# Optimizing an antibody against a NUDIX domain protein

The target is a NUDIX domain-containing protein from Pseudohoeflea.

Target sequence: MNTETPRAVSAIVRRGEHYLLVLRANPPARNMYAFPGGRVDPNEDAKTAAMRELAEETGIIATEARAYATYDLTADRQADEPHYHLTVFEVTEPGTVEPVAMDDAAALGWFRISETGKLSMPASMHACFAKLAAGRV

Starting antibody, heavy chain then light chain, each numbered sequentially from its own first residue: VH: EVQLQESGPGLVQPSQSLSITCTVSGFSGKVYRDHWVRQSPGKGLEWLGVIYTGIYTSYNAAFISRLSISKDNSKSQVFFKMNSLQTNDTAIYFCVRSYRRDYNLAYWGQGTLVTVSA VL: DVLMTQTPLSLPVSLGDQASISCRSSQTLLDYEGNNMLEWYLQKPGQSPKLLIYKLSNRYSGVPDRFSGSGSGTDFTLKISRVEAADLGVYYCFQNVRSPWTFGGGTKLEIK

This is the structural model for those sequences.
Amino acid sequence: MNTETPRAVSAIVRRGEHYLLVLRANPPARNMYAFPGGRVDPNEDAKTAAMRELAEETGIIATEARAYATYDLTADRQADEPHYHLTVFEVTEPGTVEPVAMDDAAALGWFRISETGKLSMPASMHACFAKLAAGRV
Amino acid sequence: EVQLQESGPGLVQPSQSLSITCTVSGFSGKVYRDHWVRQSPGKGLEWLGVIYTGIYTSYNAAFISRLSISKDNSKSQVFFKMNSLQTNDTAIYFCVRSYRRDYNLAYWGQGTLVTVSA
Amino acid sequence: DVLMTQTPLSLPVSLGDQASISCRSSQTLLDYEGNNMLEWYLQKPGQSPKLLIYKLSNRYSGVPDRFSGSGSGTDFTLKISRVEAADLGVYYCFQNVRSPWTFGGGTKLEIK
Repeated sequence: MNTETPRAVSAIVRRGEHYLLVLRANPPARNMYAFPGGRVDPNEDAKTAAMRELAEETGIIATEARAYATYDLTADRQADEPHYHLTVFEVTEPGTVEPVAMDDAAALGWFRISETGKLSMPASMHACFAKLAAGRV
Repeated sequence: EVQLQESGPGLVQPSQSLSITCTVSGFSGKVYRDHWVRQSPGKGLEWLGVIYTGIYTSYNAAFISRLSISKDNSKSQVFFKMNSLQTNDTAIYFCVRSYRRDYNLAYWGQGTLVTVSA
Repeated sequence: DVLMTQTPLSLPVSLGDQASISCRSSQTLLDYEGNNMLEWYLQKPGQSPKLLIYKLSNRYSGVPDRFSGSGSGTDFTLKISRVEAADLGVYYCFQNVRSPWTFGGGTKLEIK
């Protein structure tokens, strides 16, 4: 009997007052905005996975990443969807590359925190932006 | 048409290093990952590791101490290096390309036989 | 490691028969997106493996609809509704969600 909860990661990219979000093409959270991210692959630590997913989805190569928040995503899902643990990382990146929606991202955009309340996002993203807003006062 | 072709030494002596080059042709523009898989009579098919778009790699823990995967995008080549070979490393070695979105092993080379013998 | 156990090791058939191959994993194979990350490959003699089924039940491009994959939990099945000569070879299940990615030991589909 397997009791291990799947692991996922995401990357916060901030430039000025704007945060990079991707429109998800696939479950979980299909057709919702979220930070760039995905699953942790074989023999890969979570920090590396976050930076790798950012590069694959957007073309941005981060130089550092720091764990920011963790969420249990049963609260974001309908009853028949699987549970997973999400670790969100803040990344450091040069700020010179224009991101391009790639592969699993249907679109991308830059949003101020004040603009995120109107977006279709999972509850964990709203919670994460609330935390980000509190830290920036 | 995507084609992958492995080029390796054929015969290697115990304790030596193995280097294999995979040349990819017919590929256009998508986000991809390049894997190495081997097939031996004793252990069947074994996934060895992957190199992602960019600079990142991930290895099967059983091989991580002696395995290195790298690439040269300007030549459309992927490189496999494994140190400290023993006779049970005798296998057919494949390079394999997957698309990031699907994670499936869709494009395989023909494989190259590597025999480790004194 | 996730152990992938295939049964039977050898499956003799007559052409036109239905064939069924089982794979059991030592853990569930769901990813964070809810996909069941089970794949099936066919390796014909002298060839590299070819992808047939991904994410449990999706046929790869060009794979005939007589191939179907199914399963739940840790039990998985590949069915071939009418075996043709081109279907003979060794079938492997494969998981790509737990480190390291692992293959089953194979099931040889062969003529009686």

Every structure and every change in binding described here is a model's prediction; none of it has been observed in an experiment.

## Round 1: heavy-chain T53S and Y103L

Two heavy-chain edits come together. T53, in CDR-H2, has only a slight contact with the target's E56, and T53S trims it to a smaller polar residue. Y103, in CDR-H3, lays its ring against the target's R39, and Y103L swaps that ring for a branched aliphatic chain.

The pair comes out far behind the baseline in the prediction, so the starting design remains the baseline. The model finds no binding arrangement it trusts, which leaves no new contacts to read. Losing the aromatic surface beside R39 may contribute, but the two edits cannot be separated.

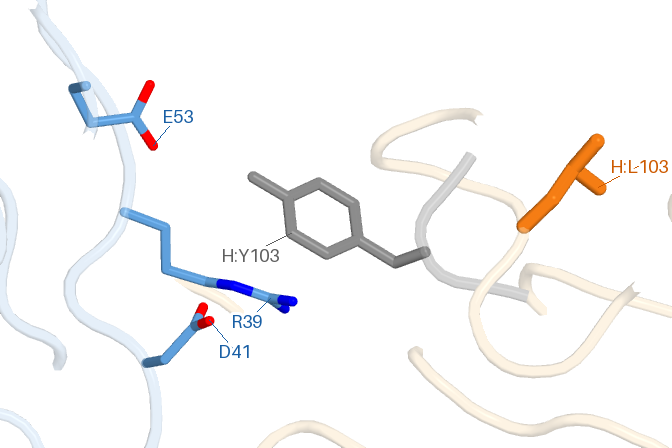
Heavy-chain Y103L, with the old side chain in gray, the new one in orange and the target's R39, D41 and E53 in blue. In every panel, a dashed line is a polar contact in that particular model; the description keeps to bonds found in a majority of the models.

## Round 2: heavy-chain Y52D and light-chain S99T

Heavy-chain Y52, in CDR-H2, hydrogen-bonds to the target's D41 and packs against D41 and R52. Y52D replaces it with a short acid. Light-chain S99, in CDR-L3, packs on P42 and hydrogen-bonds to the backbone of N43; S99T adds a methyl group there.

In the prediction this design falls far behind, and neither edit is kept. Again the model offers no dependable pose. A plausible reason is charge: an acid at position 52 would face the acidic D41. The share owed to S99T is unknown.

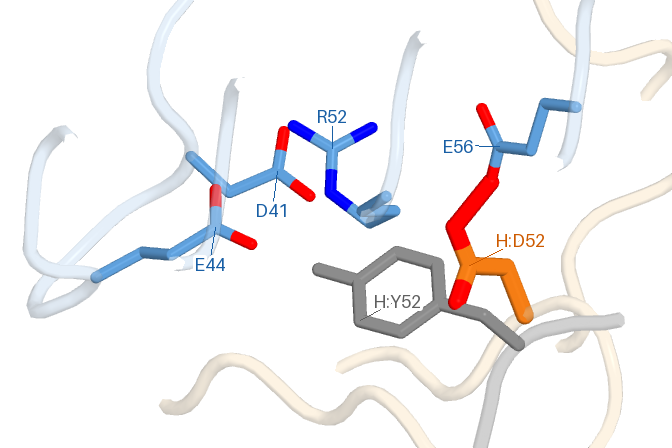
Heavy-chain Y52D, shown with the target's D41, E44, R52 and E56.

## Round 3: heavy-chain Y99D and R100H, light-chain R98H

Three edits arrive at once. In CDR-H3, Y99 has no lasting target contact and becomes an acid, while its neighbor R100 becomes histidine. R100 forms salt bridges with the target's E53, E56, E57, D103 and D104, and packs on E56, E57 and D103. In CDR-L3, light-chain R98 has a slight contact with E4 and also becomes histidine.

Far behind is the predicted result, and the baseline is unchanged. The model settles on no reliable placement. Together the edits make the binder less positive where the target is rich in acids, which probably hurts, though no single edit can be blamed.

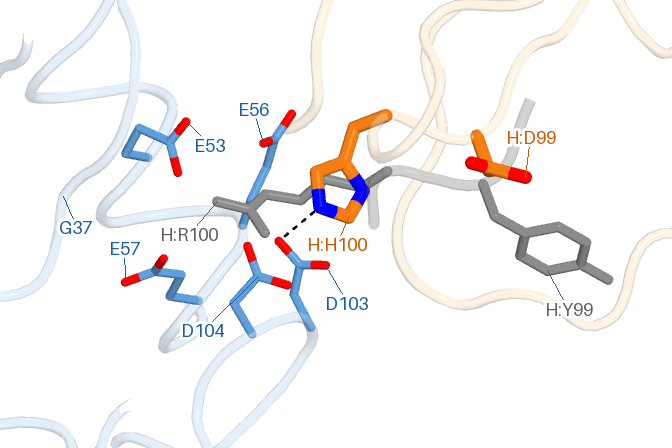
Heavy-chain Y99D and R100H, shown with the target's G37, E53, E56, E57, D103 and D104.

## Round 4: light-chain Y32I

This round makes one edit, in CDR-L1. Light-chain Y32 packs against the target's A8, P28, G38, R39 and Y84, and its own backbone hydrogen-bonds to R77. Y32I keeps a greasy side chain but removes the ring and its hydroxyl.

The variant comes out behind in the prediction, by a plain margin, so Y32 stays. With no trustworthy pose for the variant, its contacts cannot be listed. The likely reason is that isoleucine is too small, and lacks the flat face, to cover the same set of neighbors.

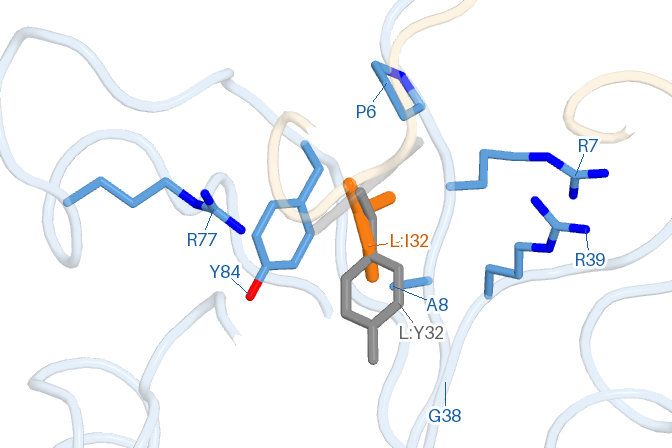
Light-chain Y32I laid onto the earlier design's pose, with the target's P6, R7, A8, G38, R39, R77 and Y84.

## Round 5: heavy-chain T53I

Position 53 in CDR-H2 is edited again, this time alone. The baseline still has T53, a small polar residue with a slight contact to the target's E56. T53I gives it a larger, fully hydrophobic side chain.

This variant comes out far ahead in the prediction, and I53 is carried forward into the new baseline. I53 now packs against both A55 and E56 on a target helix. The gain probably comes from the extra hydrophobic surface, which reaches the small, nonpolar A55.

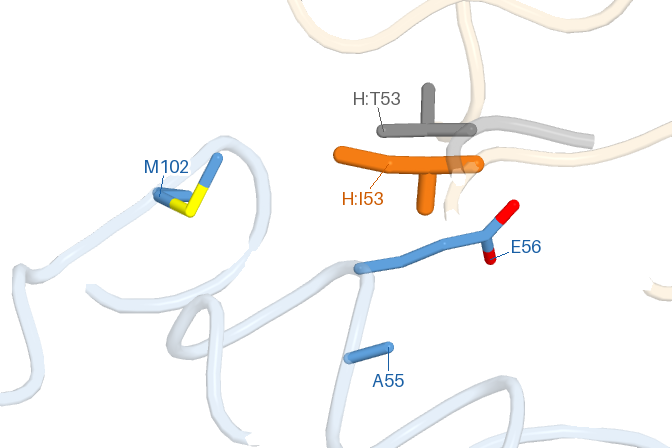
Heavy-chain T53I, shown with the target's A55, E56 and M102.

## Round 6: light-chain D31I

Light-chain D31, in CDR-L1, sits beside Y32 and has slight contacts with the target's P6 and R39. D31I exchanges its negative charge for a hydrophobic chain.

The prediction puts this edit far behind, and D31 is retained. I31 makes no lasting contact, and the whole pose shifts. Heavy-chain R33 loses its salt bridge with E53, while W47 and Y52 lose their packing on P42 and D41. New contacts appear, including a hydrogen bond from heavy-chain Y103 to D41, but they do not make up the difference. One likely factor is the loss of a negative charge near the positive R39.

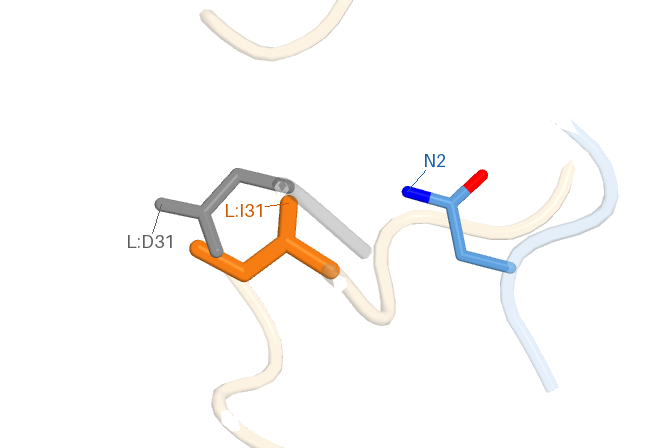
Light-chain D31I, with the old binder laid onto the new pose and the target's N2 drawn.

## Round 7: light-chain W101R

Light-chain W101, in CDR-L3, packs against the target's D41 and P42. W101R trades a broad aromatic side chain for a long, positively charged one.

Made alone, the edit comes out behind in the prediction, and W101 remains. R101 lies close to R39, another positive charge, and forms no salt bridge with D41 in this model. Heavy-chain contacts with P42 and D41 also disappear, among them the hydrogen bond from S58 to the backbone of P42. Lost aromatic packing and repulsion from R39 would both fit the result.

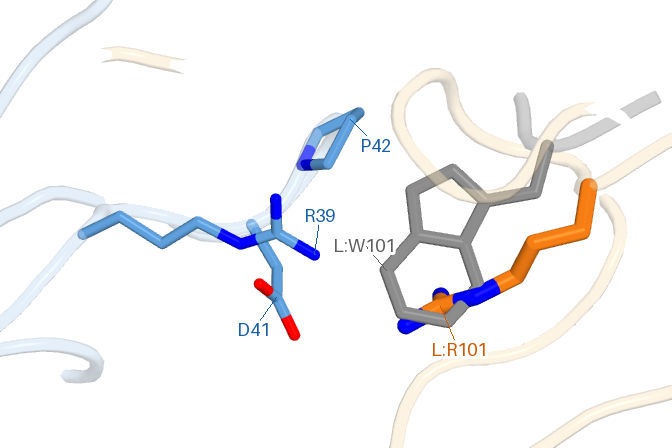
Light-chain W101R, shown with the target's R39, D41 and P42.

## Round 8: heavy-chain Y52F and Y56W

Both edits fall in CDR-H2. Y52 hydrogen-bonds to the target's D41 and packs on D41 and R52; Y52F keeps the ring but drops the hydroxyl. Y56 packs on M51 and R52, and Y56W enlarges its ring system.

The pair lands far behind in the prediction, and both tyrosines stay. No confident arrangement emerges from the model. Phenylalanine cannot make the side-chain hydrogen bond to D41, which may be part of the cost, but the bulkier W56 could matter as much.

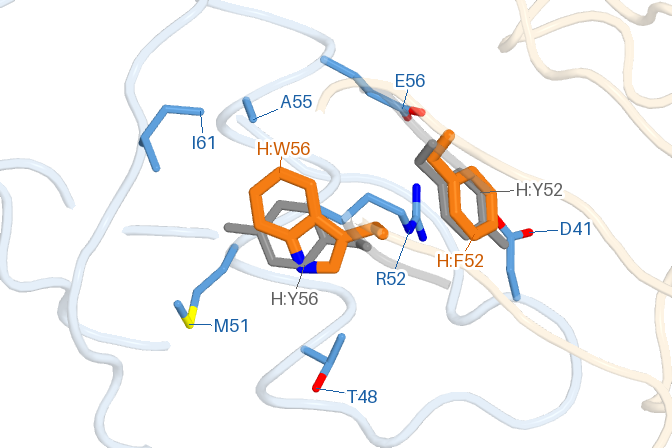
Heavy-chain Y52F and Y56W, shown with the target's D41, T48, M51, R52, A55, E56 and I61.

## Round 9: light-chain Q27N, P100N and W101R

W101R returns with two companions. Light-chain Q27, in CDR-L1, has a slight contact with the target's T3, and P100, in CDR-L3, has no lasting contact. W101 still packs on D41 and P42. Q27N shortens an amide side chain, while P100N puts a polar one where there was none.

Now the prediction moves the design ahead, and all three edits enter the baseline. N27 hydrogen-bonds to the backbone of N2, and N100 to N43. R101 remains near R39 but gains a salt bridge with D41 and packs on P42. The new polar contacts plausibly offset the lost tryptophan. Since W101R alone falls behind, the benefit depends on its companions, though which one matters is unresolved.

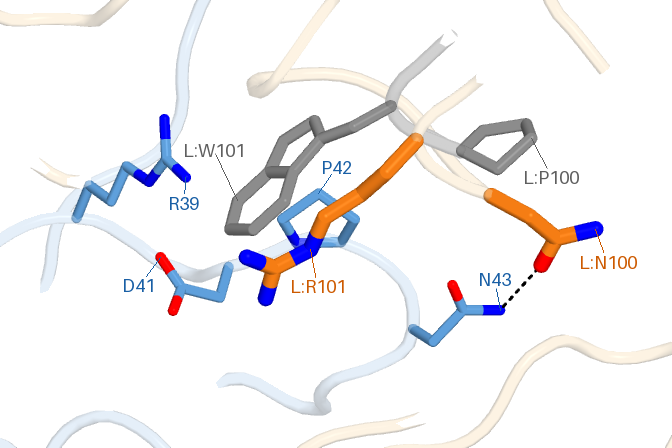
Light-chain P100N and W101R, shown with the target's R39, D41, P42 and N43.

## Round 10: heavy-chain I55P

Heavy-chain I55, in CDR-H2, has no lasting contact with the target. I55P puts a more rigid residue in its place.

The prediction calls it level with the baseline, so I55 stays for now. P55 has a slight contact with the target's I61, and nearby Y56 gains packing on T48 and a hydrogen bond to the backbone of A62. Against that, heavy-chain R33 loses its salt bridge with E53, and light-chain R101 loses its own with D41. These gains and losses may roughly cancel.

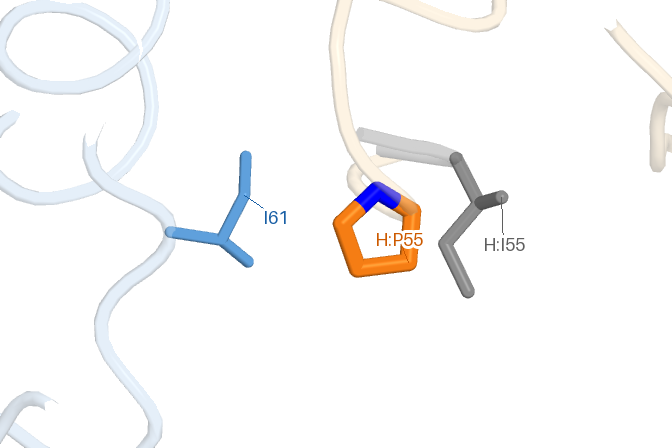
Heavy-chain I55P, shown with the target's I61.

## Round 11: heavy-chain R33H, light-chain D31E and Y32A

Heavy-chain R33, in CDR-H1, forms salt bridges with the target's D41, E53 and E56, although R52 is a like charge close by. In CDR-L1, D31 has slight contacts with P6, R39 and P82, and Y32 packs on A8, P28, G38, R39 and Y84. The edits shorten the arginine to histidine, lengthen the aspartate to glutamate, and cut the tyrosine back to alanine.

This combination drops far behind in the prediction, and nothing is kept. E31 does gain a salt bridge with R39. However, H33 reaches only E56, and A32 touches just P6 and Y84. The lost charge pairing and lost aromatic surface probably outweigh the new salt bridge, in proportions this round cannot settle.

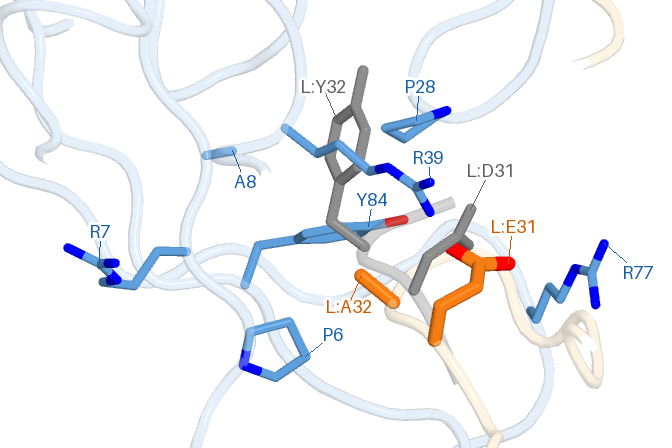
Light-chain D31E and Y32A, shown with the target's P6, R7, A8, P28, R39, R77 and Y84.

## Round 12: heavy-chain R100Q, light-chain S99G and N100G

Heavy-chain R100 forms salt bridges with the target's E53, E56, E57 and D104, and hydrogen-bonds to the backbone of G37. In CDR-L3, S99 hydrogen-bonds to the backbone of N43, and N100 to N43 itself. R100Q removes a charge; the two glycines remove side chains.

Despite all that, the prediction shows no real difference, and the baseline stands. Q100 has a slight contact with D103, and the glycines have little more with P42 and N43. Heavy-chain R101 gains a salt bridge with D103, and light-chain N96 a hydrogen bond to R39. These may compensate in part, but the contacts do not fully explain so even a result.

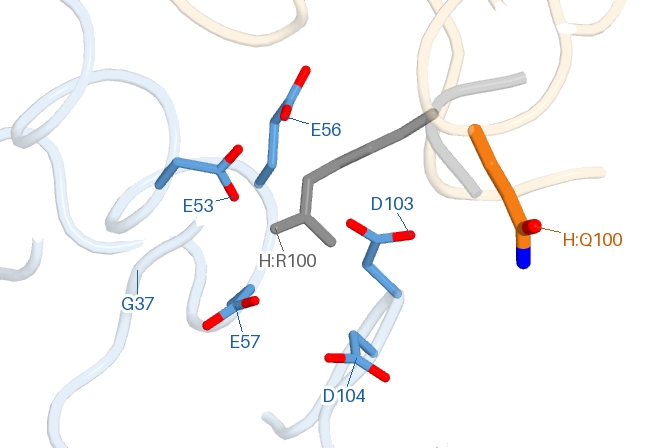
Heavy-chain R100Q, shown with the target's G37, E53, E56, E57, D103 and D104.

## Round 13: heavy-chain I55P and T57K

I55P is tried again on the same baseline, now with T57K, also in CDR-H2. Neither I55 nor T57 has a lasting target contact. T57K introduces a long, positively charged side chain.

Together they come out ahead in the prediction, and both are carried forward. P55 packs on the target's I61, a modest hydrophobic gain. K57 makes no lasting contact, and S58 loses its hydrogen bond to the backbone of P42. Because I55P alone is level, adding K57 appears to help, yet the contacts do not show how.

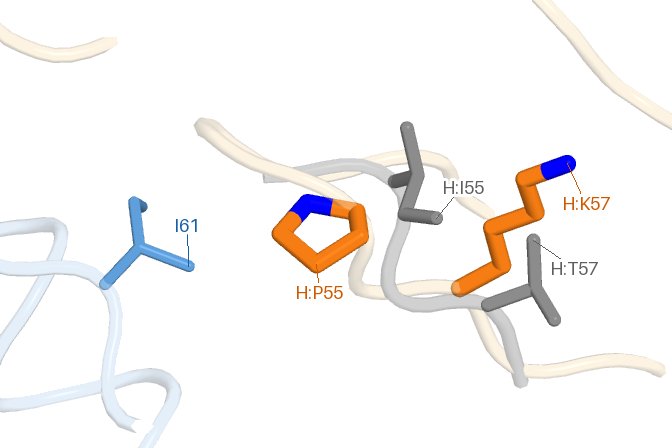
Heavy-chain I55P and T57K, shown with the target's I61.

## Round 14: heavy-chain R101K and light-chain N27A

Heavy-chain R101, in CDR-H3, hydrogen-bonds to the target's N26 and packs on D104. Light-chain N27 hydrogen-bonds to the backbone of N2. R101K preserves the positive charge, while N27A removes the amide.

The prediction rates the pair about even with the baseline, so neither is adopted. K101 keeps slight contacts with N26 and D103, and A27 packs on N2 without the hydrogen bond. Retained charge and retained packing could explain why so little changes.

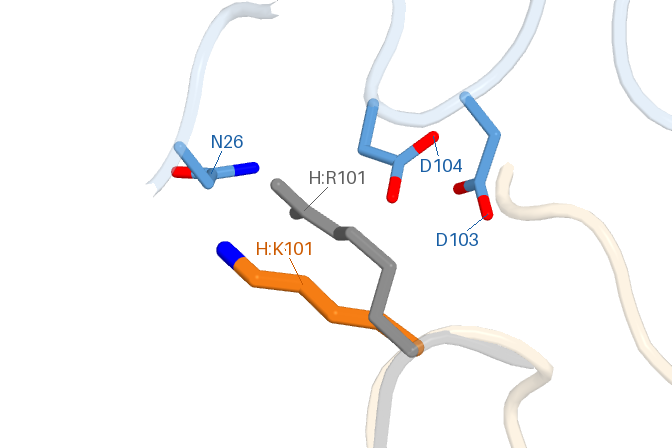
Heavy-chain R101K, shown with the target's N26, D103 and D104.

## Round 15: heavy-chain S58K

Heavy-chain S58, in CDR-H2, packs on the target's N43 and hydrogen-bonds to its backbone. S58K substitutes a much longer, charged side chain.

The edit comes out far behind in the prediction, and S58 stays. K58 retains both contacts with N43 and adds packing on E44. But two neighboring hydrogen bonds to N43 vanish: one from the backbone of heavy-chain Y59, the other from light-chain S99. The likeliest reason is size, with lysine disturbing a tightly shared site.

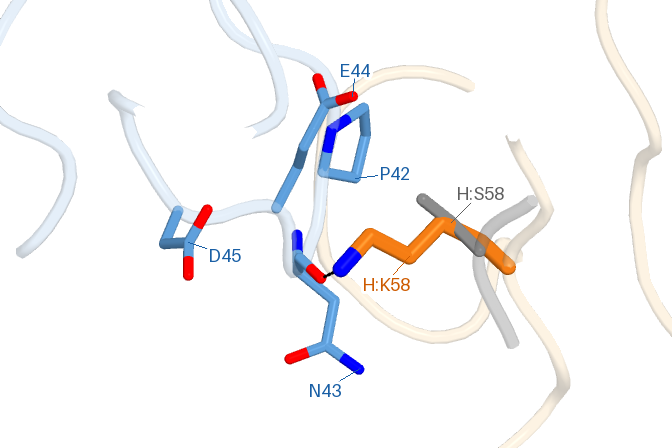
Heavy-chain S58K, shown with the target's P42, N43, E44 and D45.

## Round 16: heavy-chain R33Q and light-chain D31F

Heavy-chain R33 holds salt bridges with the target's D41, E53 and E56. Light-chain D31 has slight contacts with P6 and R39. R33Q makes the first residue neutral, and D31F makes the second large and aromatic.

This pair is behind in the prediction, and both original residues remain. Q33 keeps a hydrogen bond to E56 alone. F31 does pack on P6 and R39, but Y32 beside it loses its packing on A8 and G38. The loss of R33's charge among acids is a reasonable suspect, though D31F may share the cost.

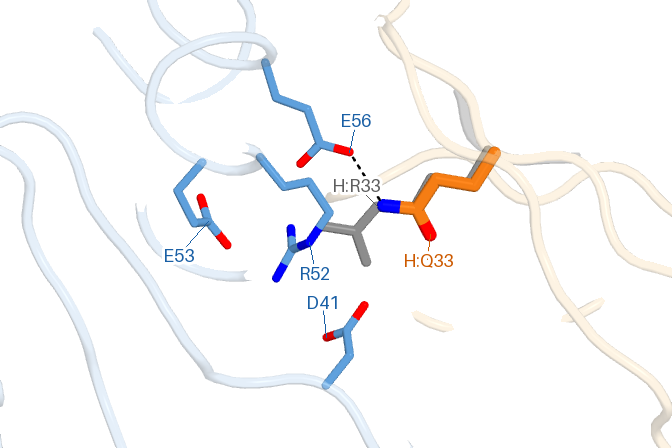
Heavy-chain R33Q, shown with the target's D41, R52, E53 and E56.

## Round 17: light-chain R101P

Light-chain R101 has a salt bridge with the target's D41 and packs on P42, with the like charge of R39 nearby. R101P replaces it with a compact, uncharged residue.

The outcome is a tie in the prediction, and R101 is kept. P101 still packs on P42, and S99 gains packing there too. Losing the salt bridge may be balanced by relief from R39's repulsion.

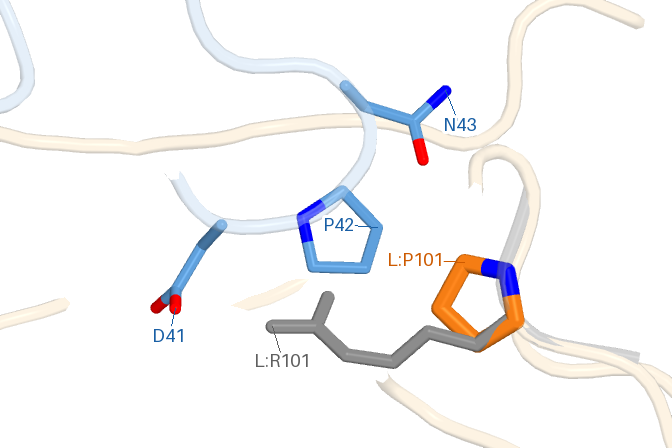
Light-chain R101P, shown with the target's D41, P42 and N43.

## The final design

The best design is the one from round 13. It carries heavy-chain T53I, I55P and T57K with light-chain Q27N, P100N and W101R, and is predicted to be far ahead of the starting antibody.

Final antibody, heavy chain then light chain: VH: EVQLQESGPGLVQPSQSLSITCTVSGFSGKVYRDHWVRQSPGKGLEWLGVIYIGPYKSYNAAFISRLSISKDNSKSQVFFKMNSLQTNDTAIYFCVRSYRRDYNLAYWGQGTLVTVSA VL: DVLMTQTPLSLPVSLGDQASISCRSSNTLLDYEGNNMLEWYLQKPGQSPKLLIYKLSNRYSGVPDRFSGSGSGTDFTLKISRVEAADLGVYYCFQNVRSNRTFGGGTKLEIK

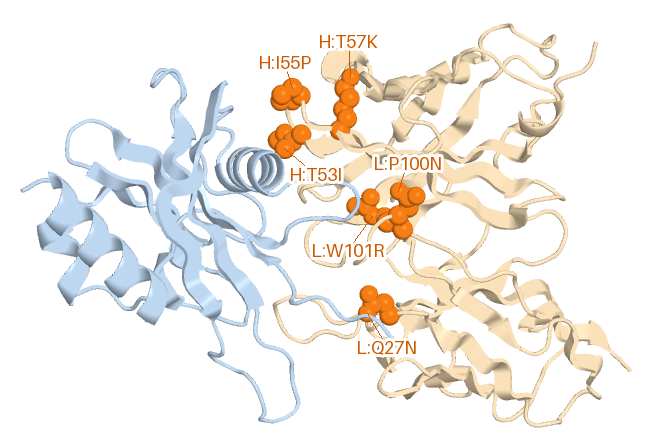
The whole final complex, with the target in pale blue, the binder in pale orange and the side chains that differ from the start as orange spheres.

## What this target wants from a binder

The predictions favor a hydrophobic side chain at heavy-chain 53, where isoleucine covers A55 and E56; this is the clearest single gain. They also favor a small residue at heavy-chain 58, since lysine there costs neighboring hydrogen bonds to N43.

On the light chain, the tyrosine at 32 suits the surface around A8, G38, R39 and Y84, and isoleucine does not replace it. Beside it, aspartate at 31 looks worth keeping: isoleucine fares badly alone, and glutamate and phenylalanine appear only in losing combinations.

Other lessons are less certain. Heavy-chain R33 faces D41, E53 and E56, and both replacements lose, but always alongside other edits. Tyrosines at heavy-chain 52, 56 and 103 likewise fail to be improved only in mixed rounds. An acid facing D41 seems a poor idea. Positive charge at heavy-chain 100 matches the acidic patch, yet glutamine there, with two other edits, costs nothing overall.

Light-chain 101 depends on its surroundings: arginine loses alone, gains with N27 and N100, and then ties with proline. K57 seems to help beside P55 for reasons the contacts leave open. A well-placed contact is therefore a guide to a better predicted design, not a guarantee of one.